Editing a minibinder against a DUF192 domain-containing protein

The target is a DUF192 domain-containing protein from a Microthrixaceae bacterium.

Target sequence: MAWLTRGGEVLASAEVALSRSERRKGLIGRTSLDGVFILEAKSVHTFGVRFPIDVAFCDSTGVVVRIVSMPRNRVCLPVWSAKTAIEAPQGAFHEWSLSEGDQLEIR

Starting binder: QEEEEEEEEELKIAEALDAALEVFEEDPALAQEVFGVEVEEEEVVEFSEENVKRAAEIGYKAMGKSEKALEELKKIIKKVMKKMKQ

Computed backbone of the complex, before any changes:
Amino acid sequence: MAWLTRGGEVLASAEVALSRSERRKGLIGRTSLDGVFILEAKSVHTFGVRFPIDVAFCDSTGVVVRIVSMPRNRVCLPVWSAKTAIEAPQGAFHEWSLSEGDQLEIR
Amino acid sequence: QEEEEEEEEELKIAEALDAALEVFEEDPALAQEVFGVEVEEEEVVEFSEENVKRAAEIGYKAMGKSEKALEELKKIIKKVMKKMKQ
């Protein structure tokens, strides 16, 4: 089990996609997400995802470079500076006051 | 069952779309053409039957899939997208 943190504060439990199979499946088939889902990607889509999510893209150092709202049936075109995508239930990032420039860590 | 079959069909389409996104990382102009976005910096685009078919074709070709596999995928896309509009 992994954790998403900011400045030592735990924001959420984290699932990290480690295999190609896990990345491909993503959130398809789920009705909700507990915590966040993390994968190495510059782009994401919500094809087959049953609920809205928000996505934070981070660079190679873990700094948030983009935050997007992703309703169902959408694609986010590649974010060239991104290395990692963090998918969360809609509203979670707002609850944490997450902003571009925030330094995140996976622990 | 029908829910399990639907998930498998969605996964097959998603696989093709994921492969397409890797192509688009190297060719942003192609992504803009496929999704019908202008030179404006629109980051999030809604899927339609047409743009999913175009993207999935690009993805399947990048994966080395046969023309037969692509034709079967196009039928699945039509089926799945029709259900989403209902």

All structures and binding changes here are computed predictions, and none has been confirmed by measurement.

Q: In the binder's first helix, A14 grazes the target's I28, H45 and F47, and F24 rests on the target's P78. Would the A14G, F24Y variant be a stronger or weaker candidate for binding?

A: Much weaker, the prediction suggests. The G14 backbone hydrogen-bonds to the target's H45, but Y24 leaves P78 and only brushes W80. Glycine may destabilize the helix, and the lost ring contact may add to the cost. The starting design remains the current lead.

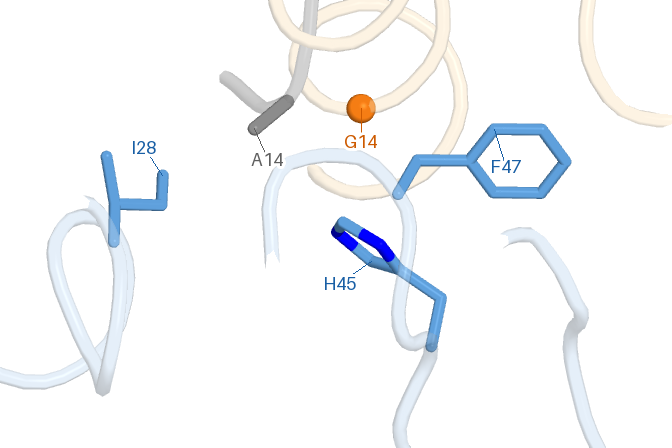
A14G near the target's I28, H45 and F47, with the old side chain gray, the new one orange and target residues blue. Throughout, dashed lines are the polar contacts of just the one model drawn; the description keeps to bonds found in a majority of the models.

Q: The binder's E10, in the first helix, forms a salt bridge with the target's R50. Its loop residue F47 touches the target's H45, F47 and N73 to V75. Is binding predicted to be lost with E10I and F47L?

A: No, a gain is predicted, and both edits enter the current lead. I10 lies against the target's I28 and F47, while L47 gives up H45 but keeps its other contacts, including backbone hydrogen bonds to N73. Covering nonpolar surface probably repays the lost salt bridge.

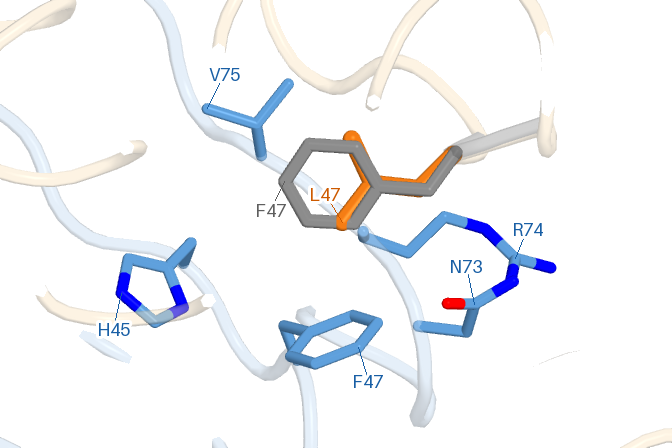
Binder edit F47L beside the target's H45, F47, N73, R74 and V75.

Q: Further along that helix, D18 hydrogen-bonds to the target's H45, and L21 meets the target's S43, V44 and V75. Is the D18Q, L21S variant a stronger or weaker predicted binder than the current lead?

A: Weaker. Q18 only skims the target's R23, and S21 hardly reaches S43. A hydrogen bond and a nonpolar contact disappear together, so either could be responsible.

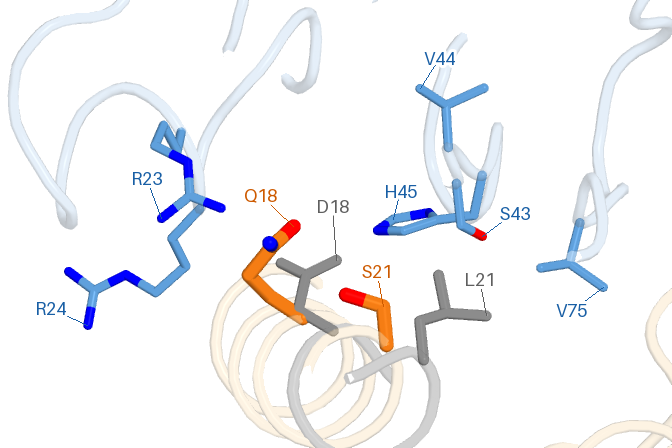
L21S and D18Q near the target's R23, S43, V44, H45 and V75.

Q: The binder's helical L11 touches the target's K25 and I28, and E25 the target's K42 and P78. Its strand residue V44 sits against the target's V68, M70, R74 and C76. Would L11Y, E25Y and V44F make a stronger or weaker candidate?

A: Far weaker, by prediction. Both tyrosines keep the old contacts, and Y25 adds the target's W80. F44 trades C76 for P71, and the binder's neighboring E43 loses its bonds to the target's R66 and L77. The bulky ring may pry the end of the strand away.

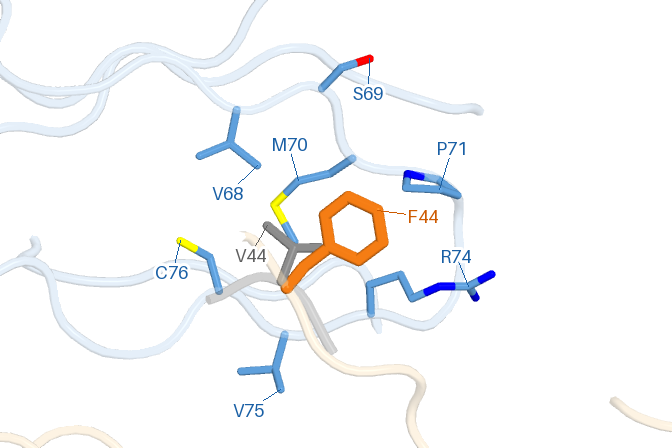
V44F among the target's V68, M70, P71, R74 and C76.

Q: The binder's I13 contacts the target's F47. Its E43, just before the strand, forms a salt bridge with the target's R66, while the backbones of E43 and V45 bond to the target's L77 and V75. Is binding expected to be lost with I13L, E43H and V45I?

A: Yes, predicted binding declines. L13 keeps its contact, both backbone bonds survive, and I45 gains the target's L77. H43 hydrogen-bonds to R66 in place of the salt bridge. These modest changes do not clearly explain the decline.

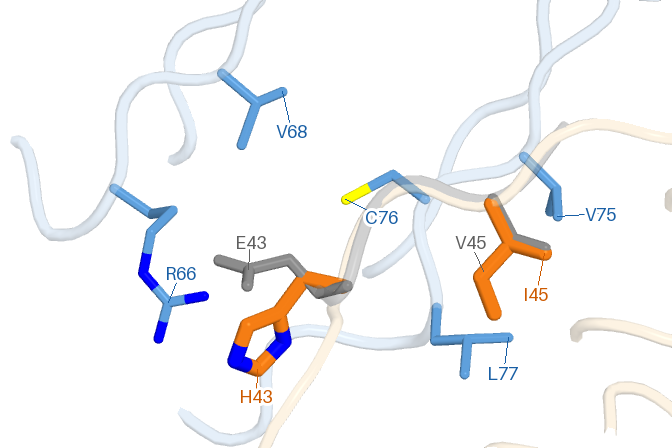
E43H and V45I alongside the target's R66, V75 and L77.

Q: The binder's I10 covers the target's I28 and F47, and its L47 lies against the target's F47 and N73 to V75. Is the I10F, L47I variant modelled as stronger or weaker than the current lead?

A: Weaker. I47 keeps the same partners, but F10 leaves the target's I28 for G48, and the binder's L17 loses the target's F47. Shape seems to matter here as well as hydrophobicity.

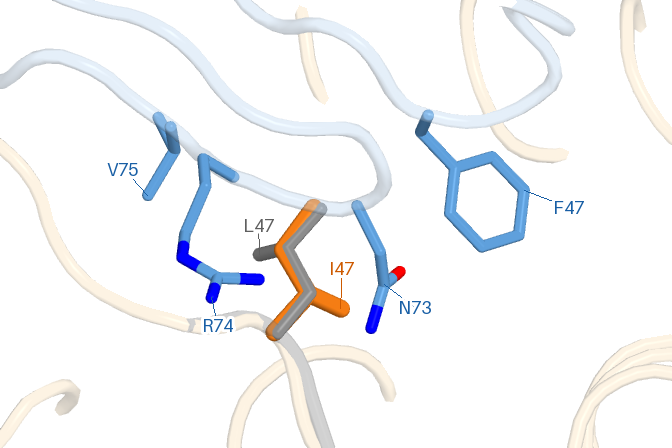
L47I next to the target's F47, N73, R74 and V75.

Q: The binder's L11 lies against the target's K25 and I28, and F35, in the second helix, against the target's V75 and L77. Would the L11D, F35I variant be a stronger or weaker candidate?

A: Neither; it is predicted to be equivalent, and the current lead stays. I35 holds both contacts, so a ring seems unnecessary there. D11 and the binder's D18 form salt bridges with the target's R24, perhaps offsetting those lost by the binder's E7 and E15.

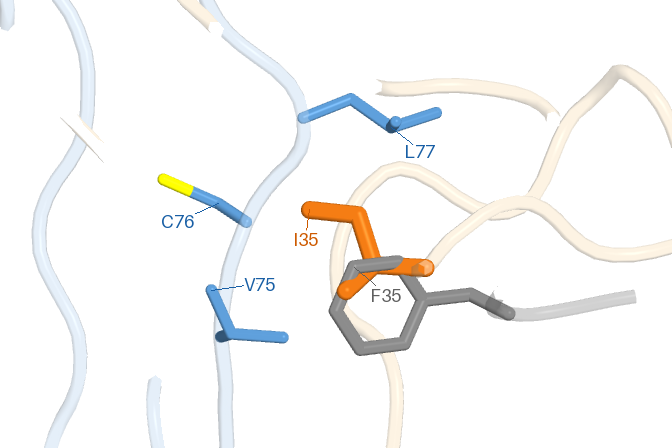
F35I facing the target's V75, C76 and L77.

Q: The binder's E43 pairs with the target's R66 by charge and L77 by backbone. M81, in the fourth helix, touches the target's F47. Is predicted binding lost with E43Q and M81S?

A: No, it is preserved, and the current lead is unchanged. Q43 hydrogen-bonds to R66 and keeps the backbone bond, while S81 makes no lasting contact. Neither the charge nor the methionine appears essential.

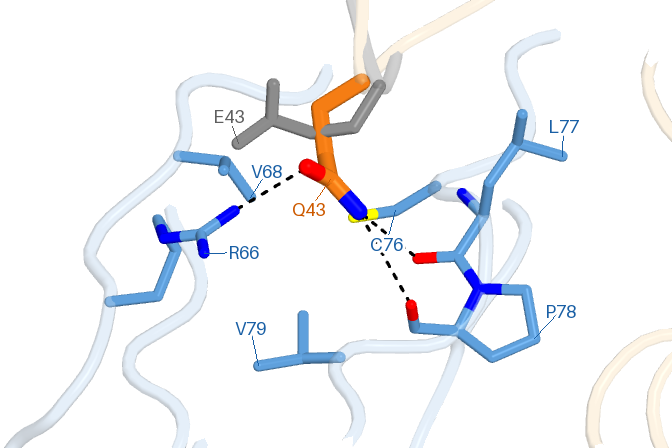
E43Q near the target's R66, C76 and L77.

Q: The binder's A14 only grazes the target's I28, H45 and F47. Its P28 and K85, in the second and fourth helices, make no stable contact. Is the A14S, P28M, K85A variant computed to bind more strongly or weakly than the current lead?

A: More strongly, and all three edits are carried forward. S14 hydrogen-bonds to the target's H45, M28 reaches the target's P78, and A85 stays out of contact. The binder's V80 also meets the target's F47. Serine plausibly supplies a polar partner where space is tight, though its share of the gain is not isolated.

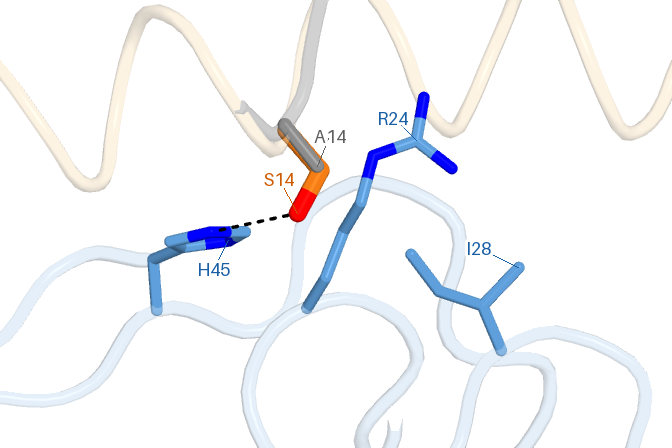
A14S beside the target's R24, I28 and H45.

Q: The binder's E8, in the first helix, now forms a salt bridge with the target's R24, and L11 touches the target's R24, K25 and I28. Its E43 holds only the backbone bond to L77. Would E8W, L11A and E43Q give a stronger or weaker candidate?

A: Neither, the prediction suggests, so none is kept. W8 makes no sustained contact, A11 scarcely reaches the target, and Q43 retains the backbone bond. The binder's D18 picks up R24, whose long, flexible side chain seems able to change partners cheaply.

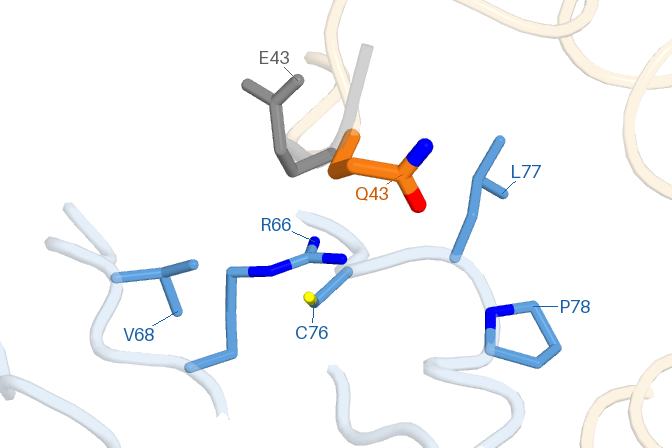
E43Q alongside the target's R66, C76 and L77.

Q: The binder's I10 meets the target's I28 and F47, D18 bonds to the target's H45, and M28 rests on the target's P78. Is binding predicted to be lost with I10W, D18L and M28V?

A: Yes, predicted binding falls sharply. W10 keeps both partners and adds the target's G48, L18 touches R24 and H45 without a hydrogen bond, and V28 shifts to W80. Tryptophan may crowd the site, and leucine cannot satisfy the histidine's polar ring.

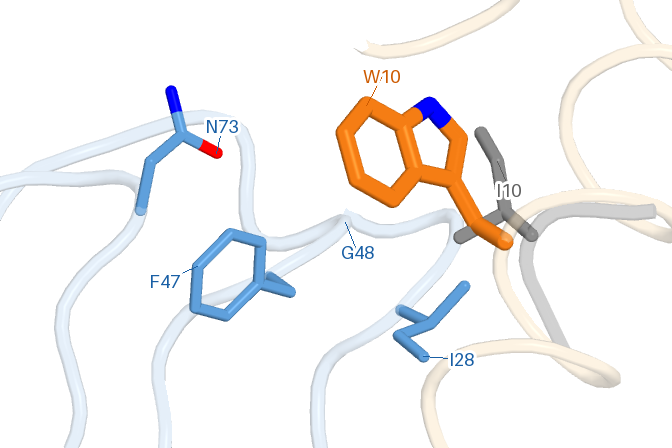
I10W against the target's I28, F47 and G48.

Q: The binder's E3, near the start of the first helix, has no lasting contact, and E8 pairs with the target's R24. A31, in the second helix, brushes the target's L77. Is the E3Y, E8L, A31I variant a stronger or weaker predicted binder than the current lead?

A: Weaker. Y3 and L8 stay clear of the target. I31 reaches the target's L77 and P78, but the binder's F24 and M28 both lose P78, so the larger side chain may displace more useful contacts than it makes.

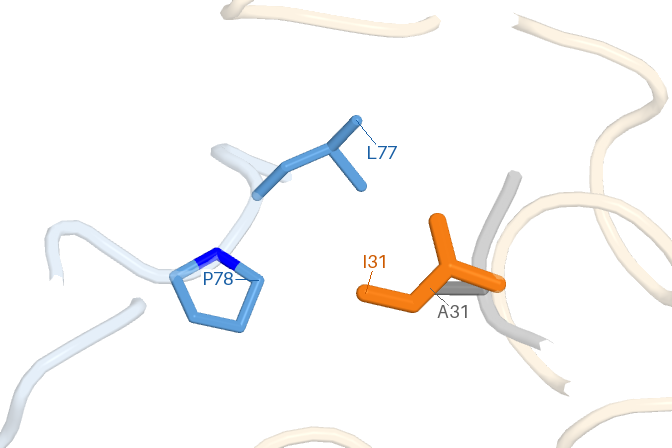
A31I beside the target's L77 and P78.

Q: The binder's D18 hydrogen-bonds to the target's H45, and its E43 backbone to the target's L77. Would the D18H, E43L variant be a stronger or weaker candidate?

A: Weaker, it seems from the prediction. H18 still bonds to H45 and adds the target's R23 backbone, while L43 keeps its backbone bond and touches R66, C76 and L77. The contacts do not explain the decline, though both edits remove negative charge near target arginines.

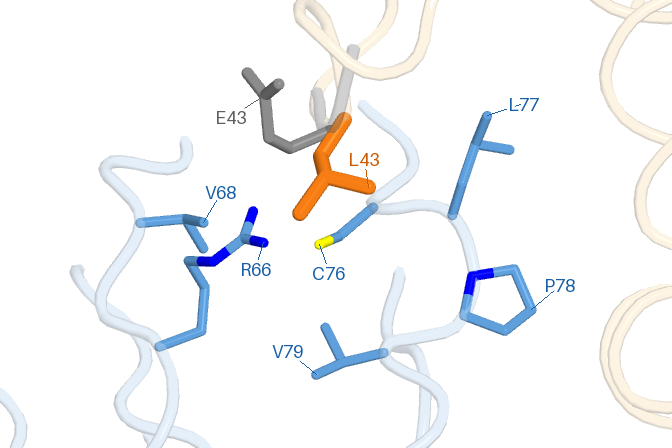
E43L near the target's R66, C76 and L77.

Q: The binder's E8 pairs with the target's R24, M28 touches the target's P78, and L47 meets the target's F47 and N73 to V75. Is binding expected to be lost with E8K, M28P and L47F?

A: No, it is predicted to hold, and the current lead stands. K8 and P28 make no stable contact, and F47 regains the target's H45. Undoing two accepted edits costs little, hinting that their companions, such as I10 and S14, mattered more. Yet S14 loses its hydrogen bond to H45 here, so that bond may be dispensable.

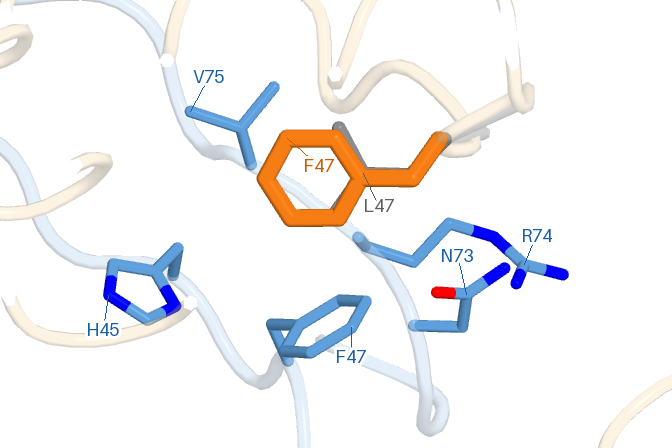
L47F beside the target's H45, F47, N73, R74 and V75.

Q: The binder's E15, in the first helix, forms a salt bridge with the target's R24, while L73, in the fourth, has no persistent contact. Is the E15D, L73I variant modelled as stronger or weaker than the current lead?

A: Neither; it is about on par and is not adopted. D15 keeps the salt bridge, and I73 remains off the interface. The arginine can presumably reach either acid.

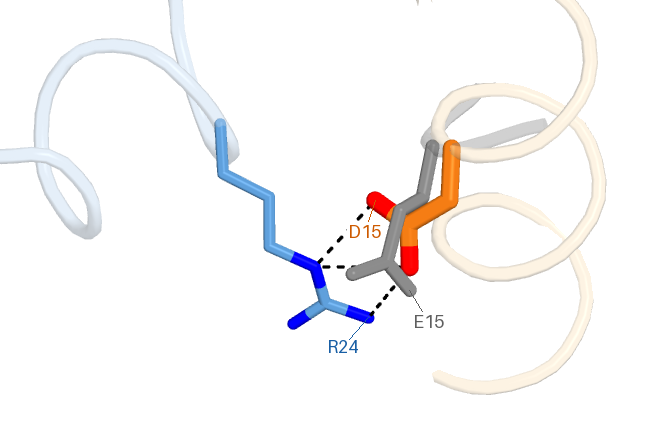
E15D with the target's R24.

Q: The binder's first helix sets L17 against the target's H45 and F47, and F24 against the target's P78. Its strand residue E46 lies along the target's R74. Would L17R, F24A and E46D make a stronger or weaker candidate?

A: Much weaker, as predicted, and the binder shifts on the target. R17 hydrogen-bonds to the target's S43, A24 only skims W80, and D46 forms a salt bridge with R74. The binder's I13, D18 and L21 all lose contacts. The new polar bonds probably cannot replace two nonpolar anchors.

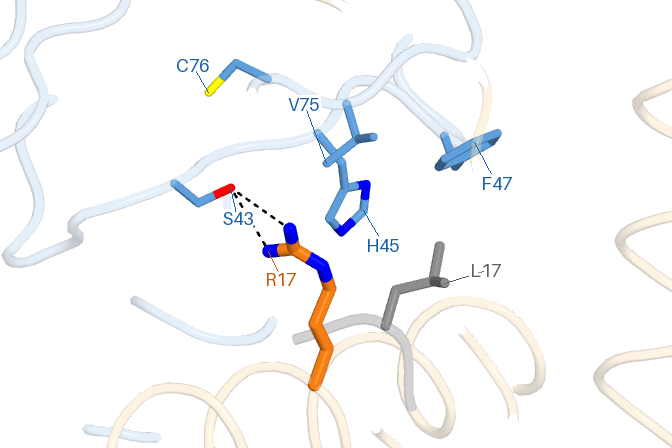
L17R near the target's S43, H45 and F47.

Q: The binder's E8 pairs with the target's R24, and L17 touches the target's H45 and F47. Is predicted binding lost with E8L and L17I?

A: No, it is preserved, and the current lead stays. L8 makes no lasting contact, while I17 keeps both partners. Position 17 seems to accept another aliphatic side chain of the same size.

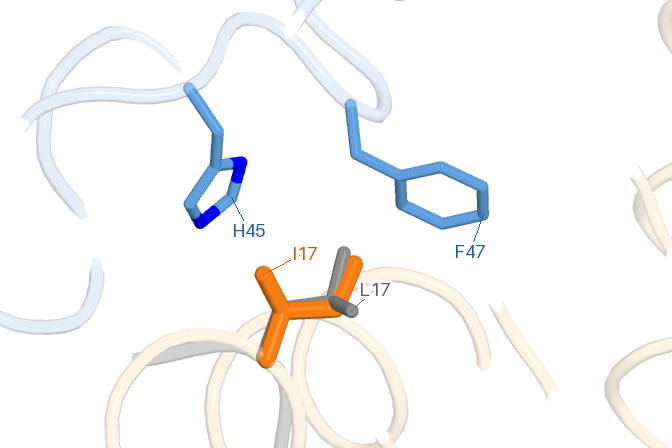
L17I against the target's H45 and F47.

The best design carries E10I, A14S, P28M, F47L and K85A. It is predicted to bind far better than the starting design, with a confidently modelled interface.

Final binder: QEEEEEEEEILKISEALDAALEVFEEDMALAQEVFGVEVEEEEVVELSEENVKRAAEIGYKAMGKSEKALEELKKIIKKVMKKMAQ

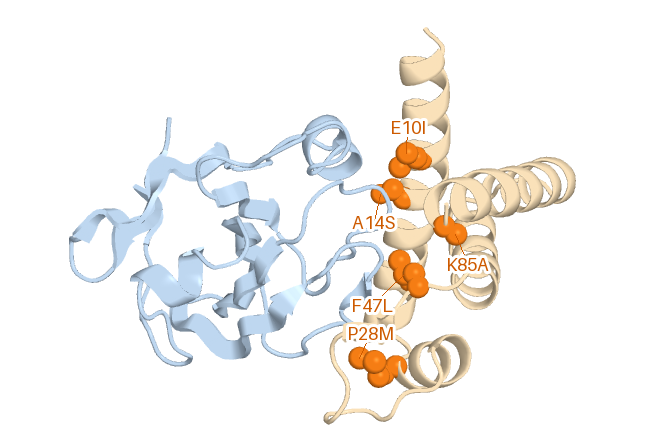
The whole final complex, with the target pale blue, the binder pale orange and side chains that differ from the start as orange spheres.

The predictions favor medium-sized aliphatic side chains at binder positions 10, 13 and 17, around the target's F47, with leucine or phenylalanine at binder position 47. Facing the target's H45, they favor serine at 14 and aspartate at 18. They also favor keeping L21 and F24 against the target's V75 and P78, a nonpolar residue at 35, and a compact V44 in the stretch whose backbone bonds to the target's N73, V75 and L77. Position 43 accepts glutamate or glutamine, and individual salt bridges to the target's R24 and K25 look interchangeable.

Since the edits came in groups, the cautions are inferences. The predictions disfavor rings at binder positions 10 and 44, glycine at 14, arginine at 17, added bulk at 31, and the replacements tried for D18, L21 and F24.